# Antibody replacements against a putative copper-binding protein

The target is a putative copper-binding protein from Streptomyces: MIEGFRFVPQSVTVSVGDSVRWINNDNADHTTTSDGPSWDSGVLTPGRSFTRVFATRGTFTYHCAIHPSMTGTITVQ

The starting antibody Fv, with heavy (HC) and light (LC) chains each numbered sequentially, is: VH: QVQLQQPGAELVKPGASVRLSCKASGYTFTDYLIYWVRQRPGQGLQSIGGINTDDDEKNFNERFKTKATLTVDKSSSIAYLQLNSLTSEDSAVYYCTRMGSIELGSYRIYWGQGTLVTVSA VL: DIQMTQTTSSLSASLGDRVTISCRASQDISNSLNWYQQKPDGTVKLLIYYASRLESGVSSRFSGSGSGTDYSLTIKNLEQEDIATYFCQQKSNVPLTFGGGTKLEIK

Predicted structure:
């Protein structure tokens, strides 16, 4: 969830093969953008969502490209 | 409502191939991984492999790497399992299952009802 | 591949009992373990995910525990509808493998 200019929860742990959905609950535009080359939602206007399958183990950090201080982590274990 | 529809049964001859379908409905097909599982009569569940429905990336149990092929048709929301060079040991129920996502109070894994494949001369 | 072992292939218990079904992984799976119920008609339902989290709509008589390589499913106040085969599945690394199953019967 994206809320209050934060990813909530900031750190998420999932199993291999799980999907993660980000929903923009703010009145501002946001993105979910991998710090690596893995994914970029593009601009999520208020109420929009982005979903991605995490098919491999690892720790994946990400940020909002519009608000770079918004950071988060997906741990697949 | 999420559904994974599979045909009830397939009868095939030894040495032939079969392509099993798993029609998904009630959700965005490319958002979730489809996984395939075999269960021989009186036996446990055996993992076959899975396919990322968005980018077609696949993983296989080593036992099935040459036996099985996984594909999807995104426009129809259908996942396919093709089984090659069938023998009587391949007679089993074949399930498709949609993997889940973390959401409040629900993990949301769905299973098809399974397709009974019978390999008989 | 990660091998999942359920050493007990069948259990017999009485209504109202508490039963525990064990599952062991060949390596640490960091709580990435699901429990499924397969009814006699073949239908499969998720009970527990991430080792201990109860799926929505599943009775609180079911609970999961464990860590590392050793996990268990506990069913308390056993009911007739609990007649089924119970499978663990690891989701720590591909391929996503299952235990051999534990068949529960009510005597």
């Amino acid at each position: 969830m994206i809320e209050g200019f934060r990813f909530v929860p900031q750190s998420v742990t999932v199993s291999v093969g799980d999907s993660v959905r980000w929903i923009n609950n703010d009145n501002a535009d946001h993105t979910t953008t991998s710090d690596g080359p893995s994914w970029d939602s593009g601009v999520l206007t208020p109420g929009r969502s982005f979903t991605r399958v995490f098919a491999t183990r690892g720790t994946f950090t990400y940020h909002c490209a519009i608000h770079p201080s918004m950071t988060g982590t997906i741990t697949v274990q | 409502q999420v559904q994974l529809q599979q045909p009830g049964a397939e009868l095939v001859k030894p040495g032939a191939s079969v392509r099993l379908s798993c029609k998904a409905s009630g959700y965005t097909f490319t958002d979730y991984l489809i996984y395939w599982v075999r269960q021989r009569p009186g036996q446990g569940l055996q993992s076959i492999g899975g396919i990322n429905t968005d980018d077609d990336e696949k993983n296989f149990n080593e036992r099935f790497k040459t036996k099985a092929t996984l594909t999807v048709d995104k426009s129809s929301s259908i996942a396919y399992l093709q089984l090659n060079s069938l023998t009587s040991e391949d007679s089993a129920v074949y399930y498709c299952t949609r993997m889940g996502s973390i959401e409040l109070g629900s993990y949301r894994i769905y299973w098809g009802q399974g397709t009974l494949v019978t390999v008989s001369a | 591949d990660i091998q999942m072992t359920q050493t007990t292939s069948s259990l017999s218990a009485s209504l109202g009992d508490r039963v525990t079904i064990s599952c062991r992984a060949s390596q640490d799976i960091s709580n990435s373990l699901n429990w499924y119920q397969q009814k006699p008609d073949g239908t499969v339902k998720l009970l527990i995910y991430y080792a201990s989290r109860l799926e929505s709509g599943v009775s609180s008589r079911f609970s999961g525990s464990g860590s590392g390589t050793d996990y268990s499913l506990t069913i308390k106040n056993l009911e007739q509808e609990d007649i089924a085969t119970y499978f663990c599945q690891q989701k720590s690394n591909v391929p996503l493998t299952f235990g051999g199953g534990t068949k529960l019967e009510i005597k």

All structures and outcomes here come from model predictions rather than experiments.

## Trial 1: arginine in place of LC Lys91

LC Lys91, in CDR-L3, forms a salt bridge with target Asp18, rests against target Ser15 and shares a backbone hydrogen bond with target Val16.

Compared with the starting design, our initial reference, arginine is predicted to be very harmful. No reliable binding pose emerges. The charge is preserved, so the bulkier guanidinium group may simply not fit.

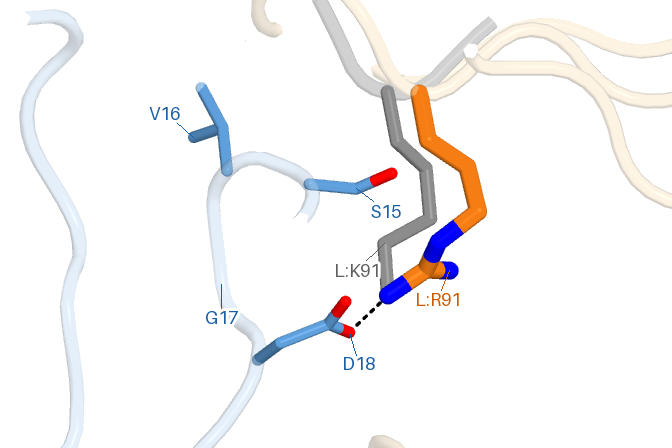
Arginine in place of LC Lys91 near target Ser15 to Asp18, with the old side chain gray, the new one orange and target residues blue. Here and below, any dashes link polar atoms that lie close in one sampled model; the text counts only contacts that most of the models share.

## Trial 2: aspartate in place of HC Tyr107

HC Tyr107, in CDR-H3, lies against target Asp18 and hydrogen-bonds to it.

This replacement is predicted to do severe harm, leaving the model unable to place the antibody confidently. It removes a ring and a hydrogen-bond donor, and probably sets one negative charge against another.

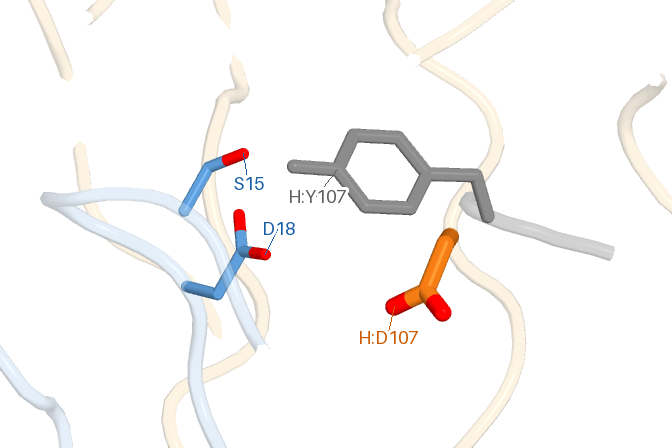
Aspartate in place of HC Tyr107, overlaid on the reference pose with target Ser15 and Asp18.

## Trial 3: alanine in place of HC Asn52

In CDR-H2, HC Asn52 leans on target Val53.

Alanine is predicted to be harmless but no improvement, so the reference stays. It still reaches Val53, which suggests the amide is dispensable. Elsewhere, HC Leu33 picks up target Ala55, and LC Tyr50 trades target Thr13 and Gln77 for Val14 and the Ser15 backbone.

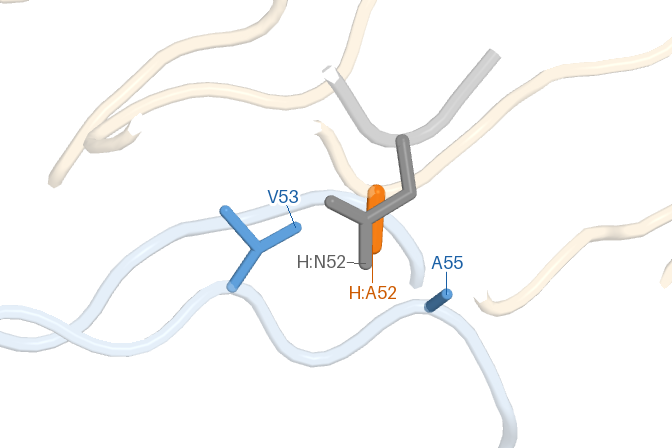
Alanine in place of HC Asn52, with target Val53 and Ala55.

## Trial 4: histidine in place of LC Ser92

LC Ser92, in CDR-L3, hydrogen-bonds to target Arg57 through both backbone and side chain, and also to the backbone of target Gln77.

Histidine is predicted to be helpful, and this design becomes the reference. The bonds involving backbone survive, while the ring settles against Arg57 and Gln77. That extra packing seems to outweigh the lost serine bond.

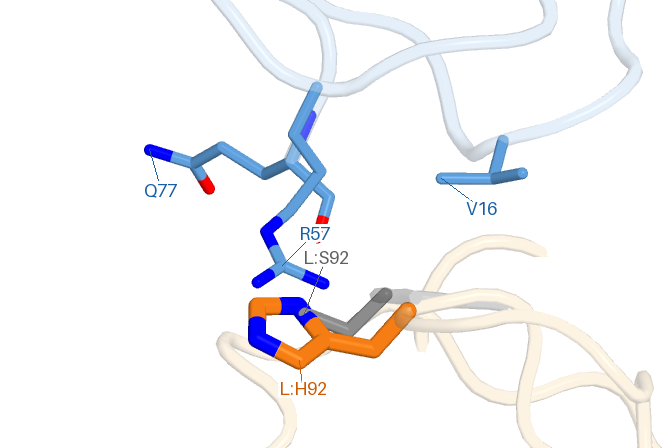
Histidine in place of LC Ser92, with target Val16, Arg57 and Gln77.

## Trial 5: tryptophan in place of LC Val94

Further along that loop, LC Val94 only grazes target Val16.

The replacement is predicted to help and is carried forward. Tryptophan covers target Val16, Gly17 and Ala55, and hydrogen-bonds to the Ala55 backbone. An indole offers a broad nonpolar face and an NH donor, which probably suits this patch of small side chains and accessible backbone.

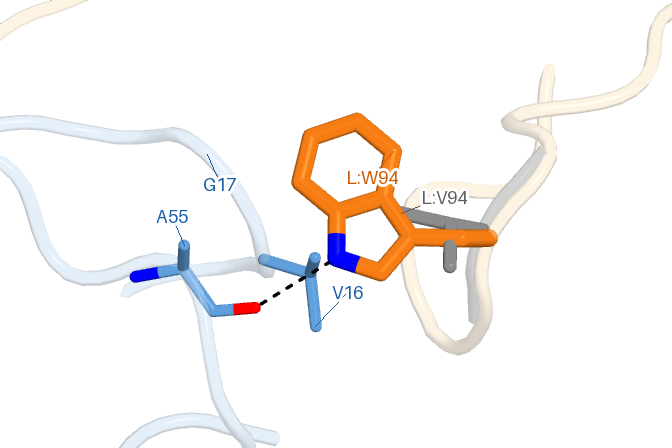
Tryptophan in place of LC Val94, with target Val16, Gly17 and Ala55.

## Trial 6: arginine in place of HC Ile102, phenylalanine in place of HC Leu104, threonine in place of LC Ser32

In CDR-H3, HC Ile102 contacts target Val14 and pairs its backbone with target Ser19, while HC Leu104 brushes target Met1. LC Ser32, in CDR-L1, hydrogen-bonds to target Ser15 and the Gln77 backbone.

Together these are predicted to be very harmful, with no dependable pose. Arginine in a nonpolar contact is a plausible culprit, but either other replacement could cause crowding.

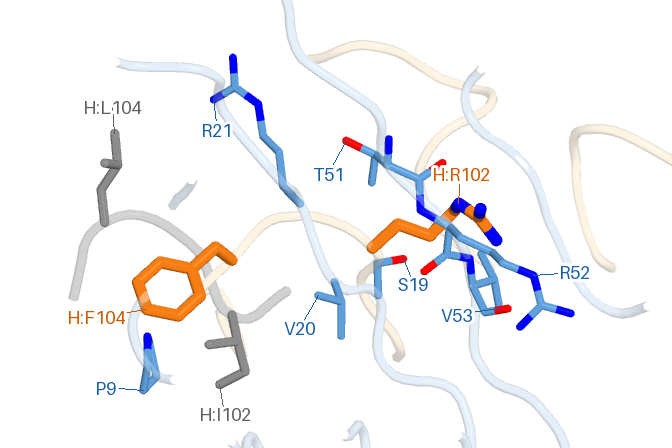
Arginine in place of HC Ile102 and phenylalanine in place of HC Leu104, overlaid on the reference pose near target Ser19 to Arg21 and Thr51 to Val53.

## Trial 7: glycine in place of HC Asp31, methionine in place of HC Ser106

HC Asp31, in CDR-H1, touches target Thr51 and uses its backbone to hydrogen-bond to target Ser19. HC Ser106 has no consistent target contact.

The pair is predicted to be helpful and joins the reference. Glycine keeps the Ser19 bond, and HC Tyr32 takes over at Thr51. HC Leu33 moves from target Val53 to Gly17, while HC Ile102 loses target Val14 and LC Leu96 loosens from target Val16. Methionine makes no steady contact. Glycine may let CDR-H1 settle differently, but neither replacement is tested alone.

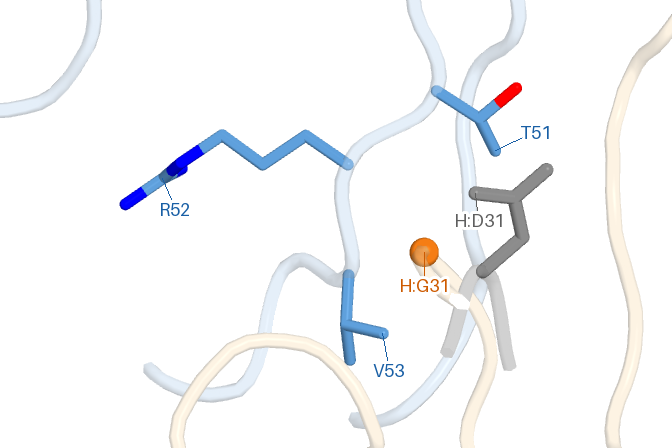
Glycine in place of HC Asp31, with target Thr51, Arg52 and Val53.

## Trial 8: histidine in place of HC Gly31, phenylalanine in place of LC Tyr50

HC Gly31 holds the backbone bond to target Ser19. LC Tyr50, in CDR-L2, sits on target Thr13 and hydrogen-bonds to target Gln77.

This combination is predicted to be harmful and is dropped. Histidine keeps the Ser19 bond but takes Thr51 from HC Tyr32, and HC Leu33 and LC Leu96 revert to their earlier contacts. Phenylalanine retains Thr13 but lacks the hydroxyl for Gln77. Either the rearrangement or the missing bond could be responsible.

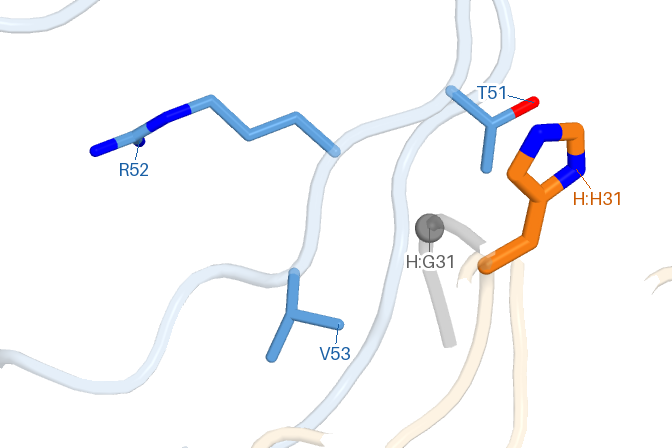
Histidine in place of HC Gly31, with target Thr51, Arg52 and Val53.

## Trial 9: aspartate in place of HC Asn52, alanine in place of HC Leu104, tyrosine in place of LC Glu55

HC Asn52 touches target Val53, and HC Leu104 now rests on target Ile23. LC Glu55, in CDR-L2, has no lasting contact with the target.

The set is predicted to be helpful, so all three enter the reference. Aspartate stays on Val53, alanine only skims target Met1, Arg21 and Ile23, and tyrosine makes no steady contact. These contacts do not explain the gain. It may be indirect, since HC Gly31 gains a backbone-to-backbone hydrogen bond with Val53 and HC Leu33 regains that residue.

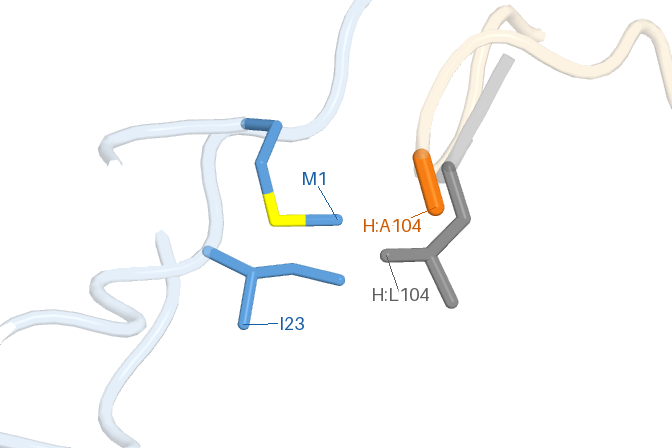
Alanine in place of HC Leu104, with target Met1 and Ile23.

## Trial 10: aspartate in place of HC Gly31, alanine in place of HC Asp52, valine in place of HC Ser101

HC Gly31 bonds to target Ser19 and Val53, HC Asp52 touches Val53, and HC Ser101 lies against Ser19.

Here the prediction is serious harm. Aspartate touches target Thr51 and keeps the Ser19 bond but loses the one to Val53. Alanine leaves Val53, and valine stays on Ser19. New CDR-H3 contacts with target Val14, Gly17 and Asp18 do not compensate. A side chain at HC position 31 may obstruct close backbone approach, consistent with trials 7 and 8, though it is never isolated.

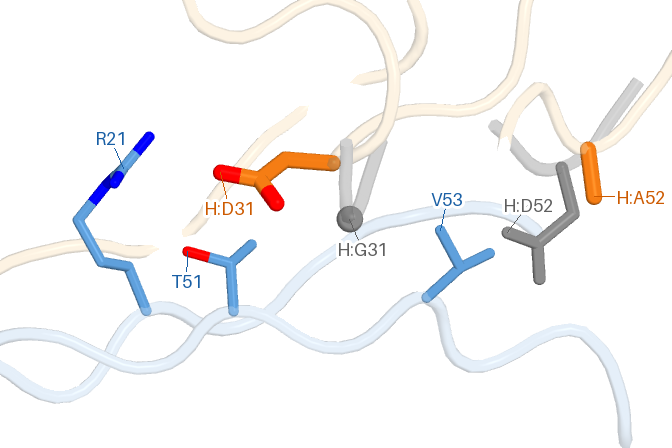
Aspartate in place of HC Gly31 and alanine in place of HC Asp52, with target Arg21, Thr51 and Val53.

## Trial 11: aspartate in place of HC Gly100

HC Gly100, in CDR-H3, pairs its backbone with that of target Ser19.

On its own, aspartate is predicted to be very harmful. The pairing survives, but the carboxylate lands near target Asp18, and HC Gly31 loses its bond to target Val53. Charge repulsion is a likely cause, perhaps along with crowding.

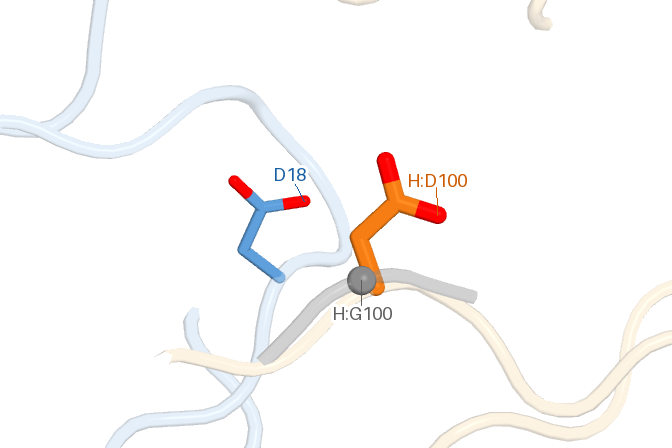
Aspartate in place of HC Gly100, with target Asp18.

## Trial 12: leucine in place of HC Tyr32, asparagine in place of HC Asp54, histidine in place of LC Lys91

HC Tyr32 spans target Ser19 and Thr51, and HC Asp54 just reaches Thr51. LC Lys91 contacts target Ser15, Val16 and Asp18.

These replacements are predicted to do substantial harm. Leucine keeps only Thr51, asparagine has no steady contact, and HC Gly31 loses target Val53. Histidine retains Ser15 and Val16 but, being shorter and mostly neutral, forms no salt bridge with Asp18. That loss probably contributes.

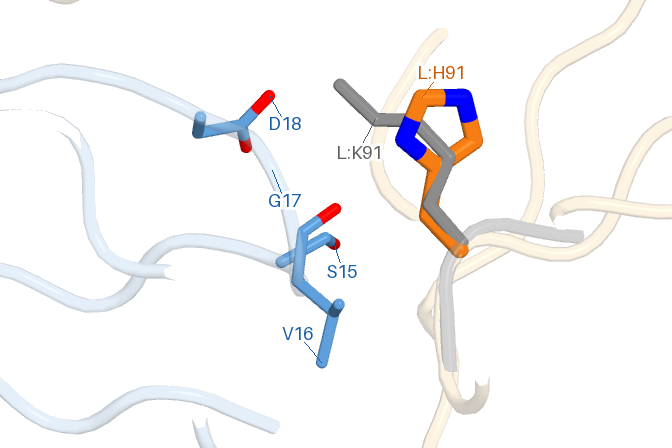
Histidine in place of LC Lys91, with target Ser15 to Asp18.

## Trial 13: leucine in place of HC Ser101, proline in place of LC Lys91, aspartate in place of LC Leu96

HC Ser101 contacts target Ser19, LC Lys91 bridges to target Asp18, and LC Leu96 lightly touches target Val16.

The result is predicted to be very harmful, and no convincing pose remains. Proline removes the positive charge and constrains the loop, aspartate brings charge near a nonpolar residue, and leucine adds bulk. Any of these might be enough.

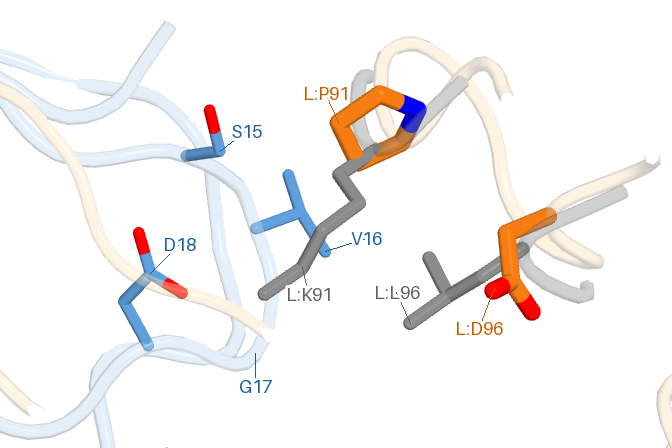
Proline in place of LC Lys91 and aspartate in place of LC Leu96, overlaid on the reference pose with target Ser15 to Asp18.

## Trial 14: leucine in place of HC Ala104

HC Ala104 makes only glancing contact with target Met1, Arg21 and Ile23.

Restoring leucine is predicted to be harmless, without a gain, so alanine stays. Leucine nestles against Met1 and Ile23, yet that packing appears to matter little. This suggests trial 9 owes its improvement to HC Asp52, LC Tyr55 or both.

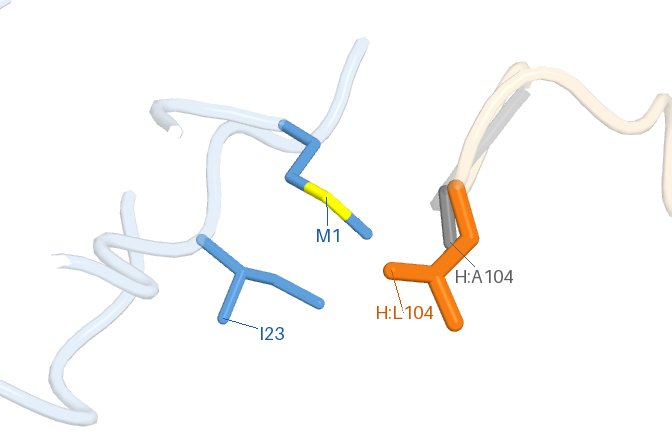
Leucine in place of HC Ala104, with target Met1 and Ile23.

## Trial 15: histidine in place of HC Gly100, aspartate in place of HC Glu103

HC Gly100 pairs with the backbone of target Ser19. HC Glu103 lies along target Arg21 and forms a salt bridge with it.

This pair is predicted to be very harmful, and the model finds no trustworthy pose. Histidine may crowd the glycine site, and the shorter aspartate may fall short of Arg21. Their effects cannot be separated.

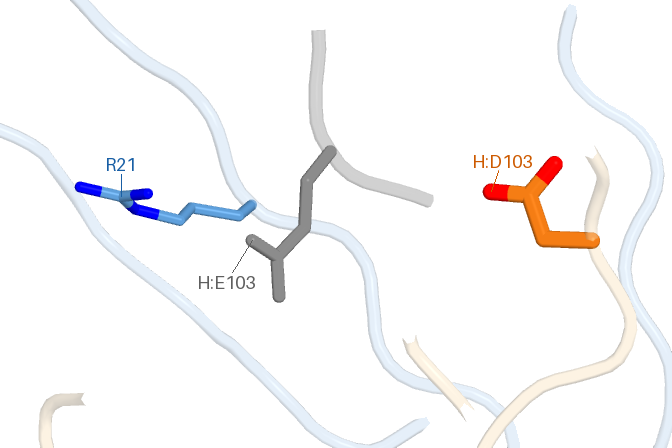
Aspartate in place of HC Glu103, overlaid on the reference pose with target Arg21.

## The resulting design

The best design comes from trial 9. It has a confidently modelled interface and is predicted to be far better than the start. It carries HC Gly31, Asp52, Ala104 and Met106, plus LC Tyr55, His92 and Trp94.

Its sequences are: VH: QVQLQQPGAELVKPGASVRLSCKASGYTFTGYLIYWVRQRPGQGLQSIGGIDTDDDEKNFNERFKTKATLTVDKSSSIAYLQLNSLTSEDSAVYYCTRMGSIEAGMYRIYWGQGTLVTVSA VL: DIQMTQTTSSLSASLGDRVTISCRASQDISNSLNWYQQKPDGTVKLLIYYASRLYSGVSSRFSGSGSGTDYSLTIKNLEQEDIATYFCQQKHNWPLTFGGGTKLEIK

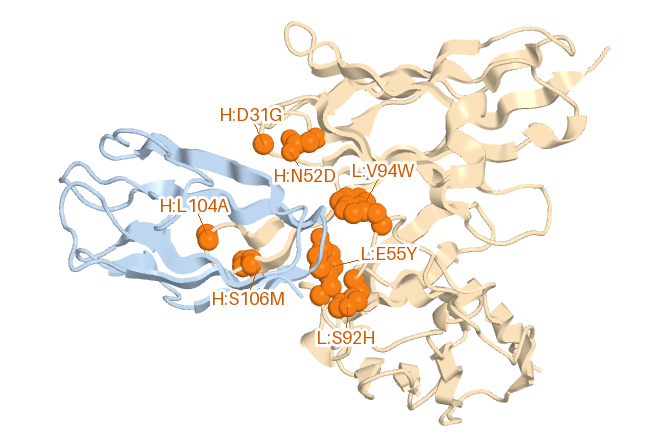
The final complex, with the target pale blue, the binder pale orange and side chains that differ from the start as orange spheres.

## What this target wants

The predictions favor a binder built around target Ser15 to Arg21. Target Asp18 is best served by lysine at LC position 91 and a hydrogen-bonding tyrosine at HC position 107. HC Gly100 and Ile102 pair with the backbone at target Ser19 and Arg21, and HC Glu103 supplies a complementary charge for Arg21.

The clearest predicted gains come from rings in CDR-L3: LC His92 against target Arg57 and Gln77, and LC Trp94 over target Val16, Gly17 and Ala55. Glycine at HC position 31 also appears favored beside target Val53, though the evidence comes from combined replacements. HC position 104 accepts either alanine or leucine.

The predictions argue against negative charge near target Asp18, side chains at HC position 100, and replacing LC Lys91, even with arginine.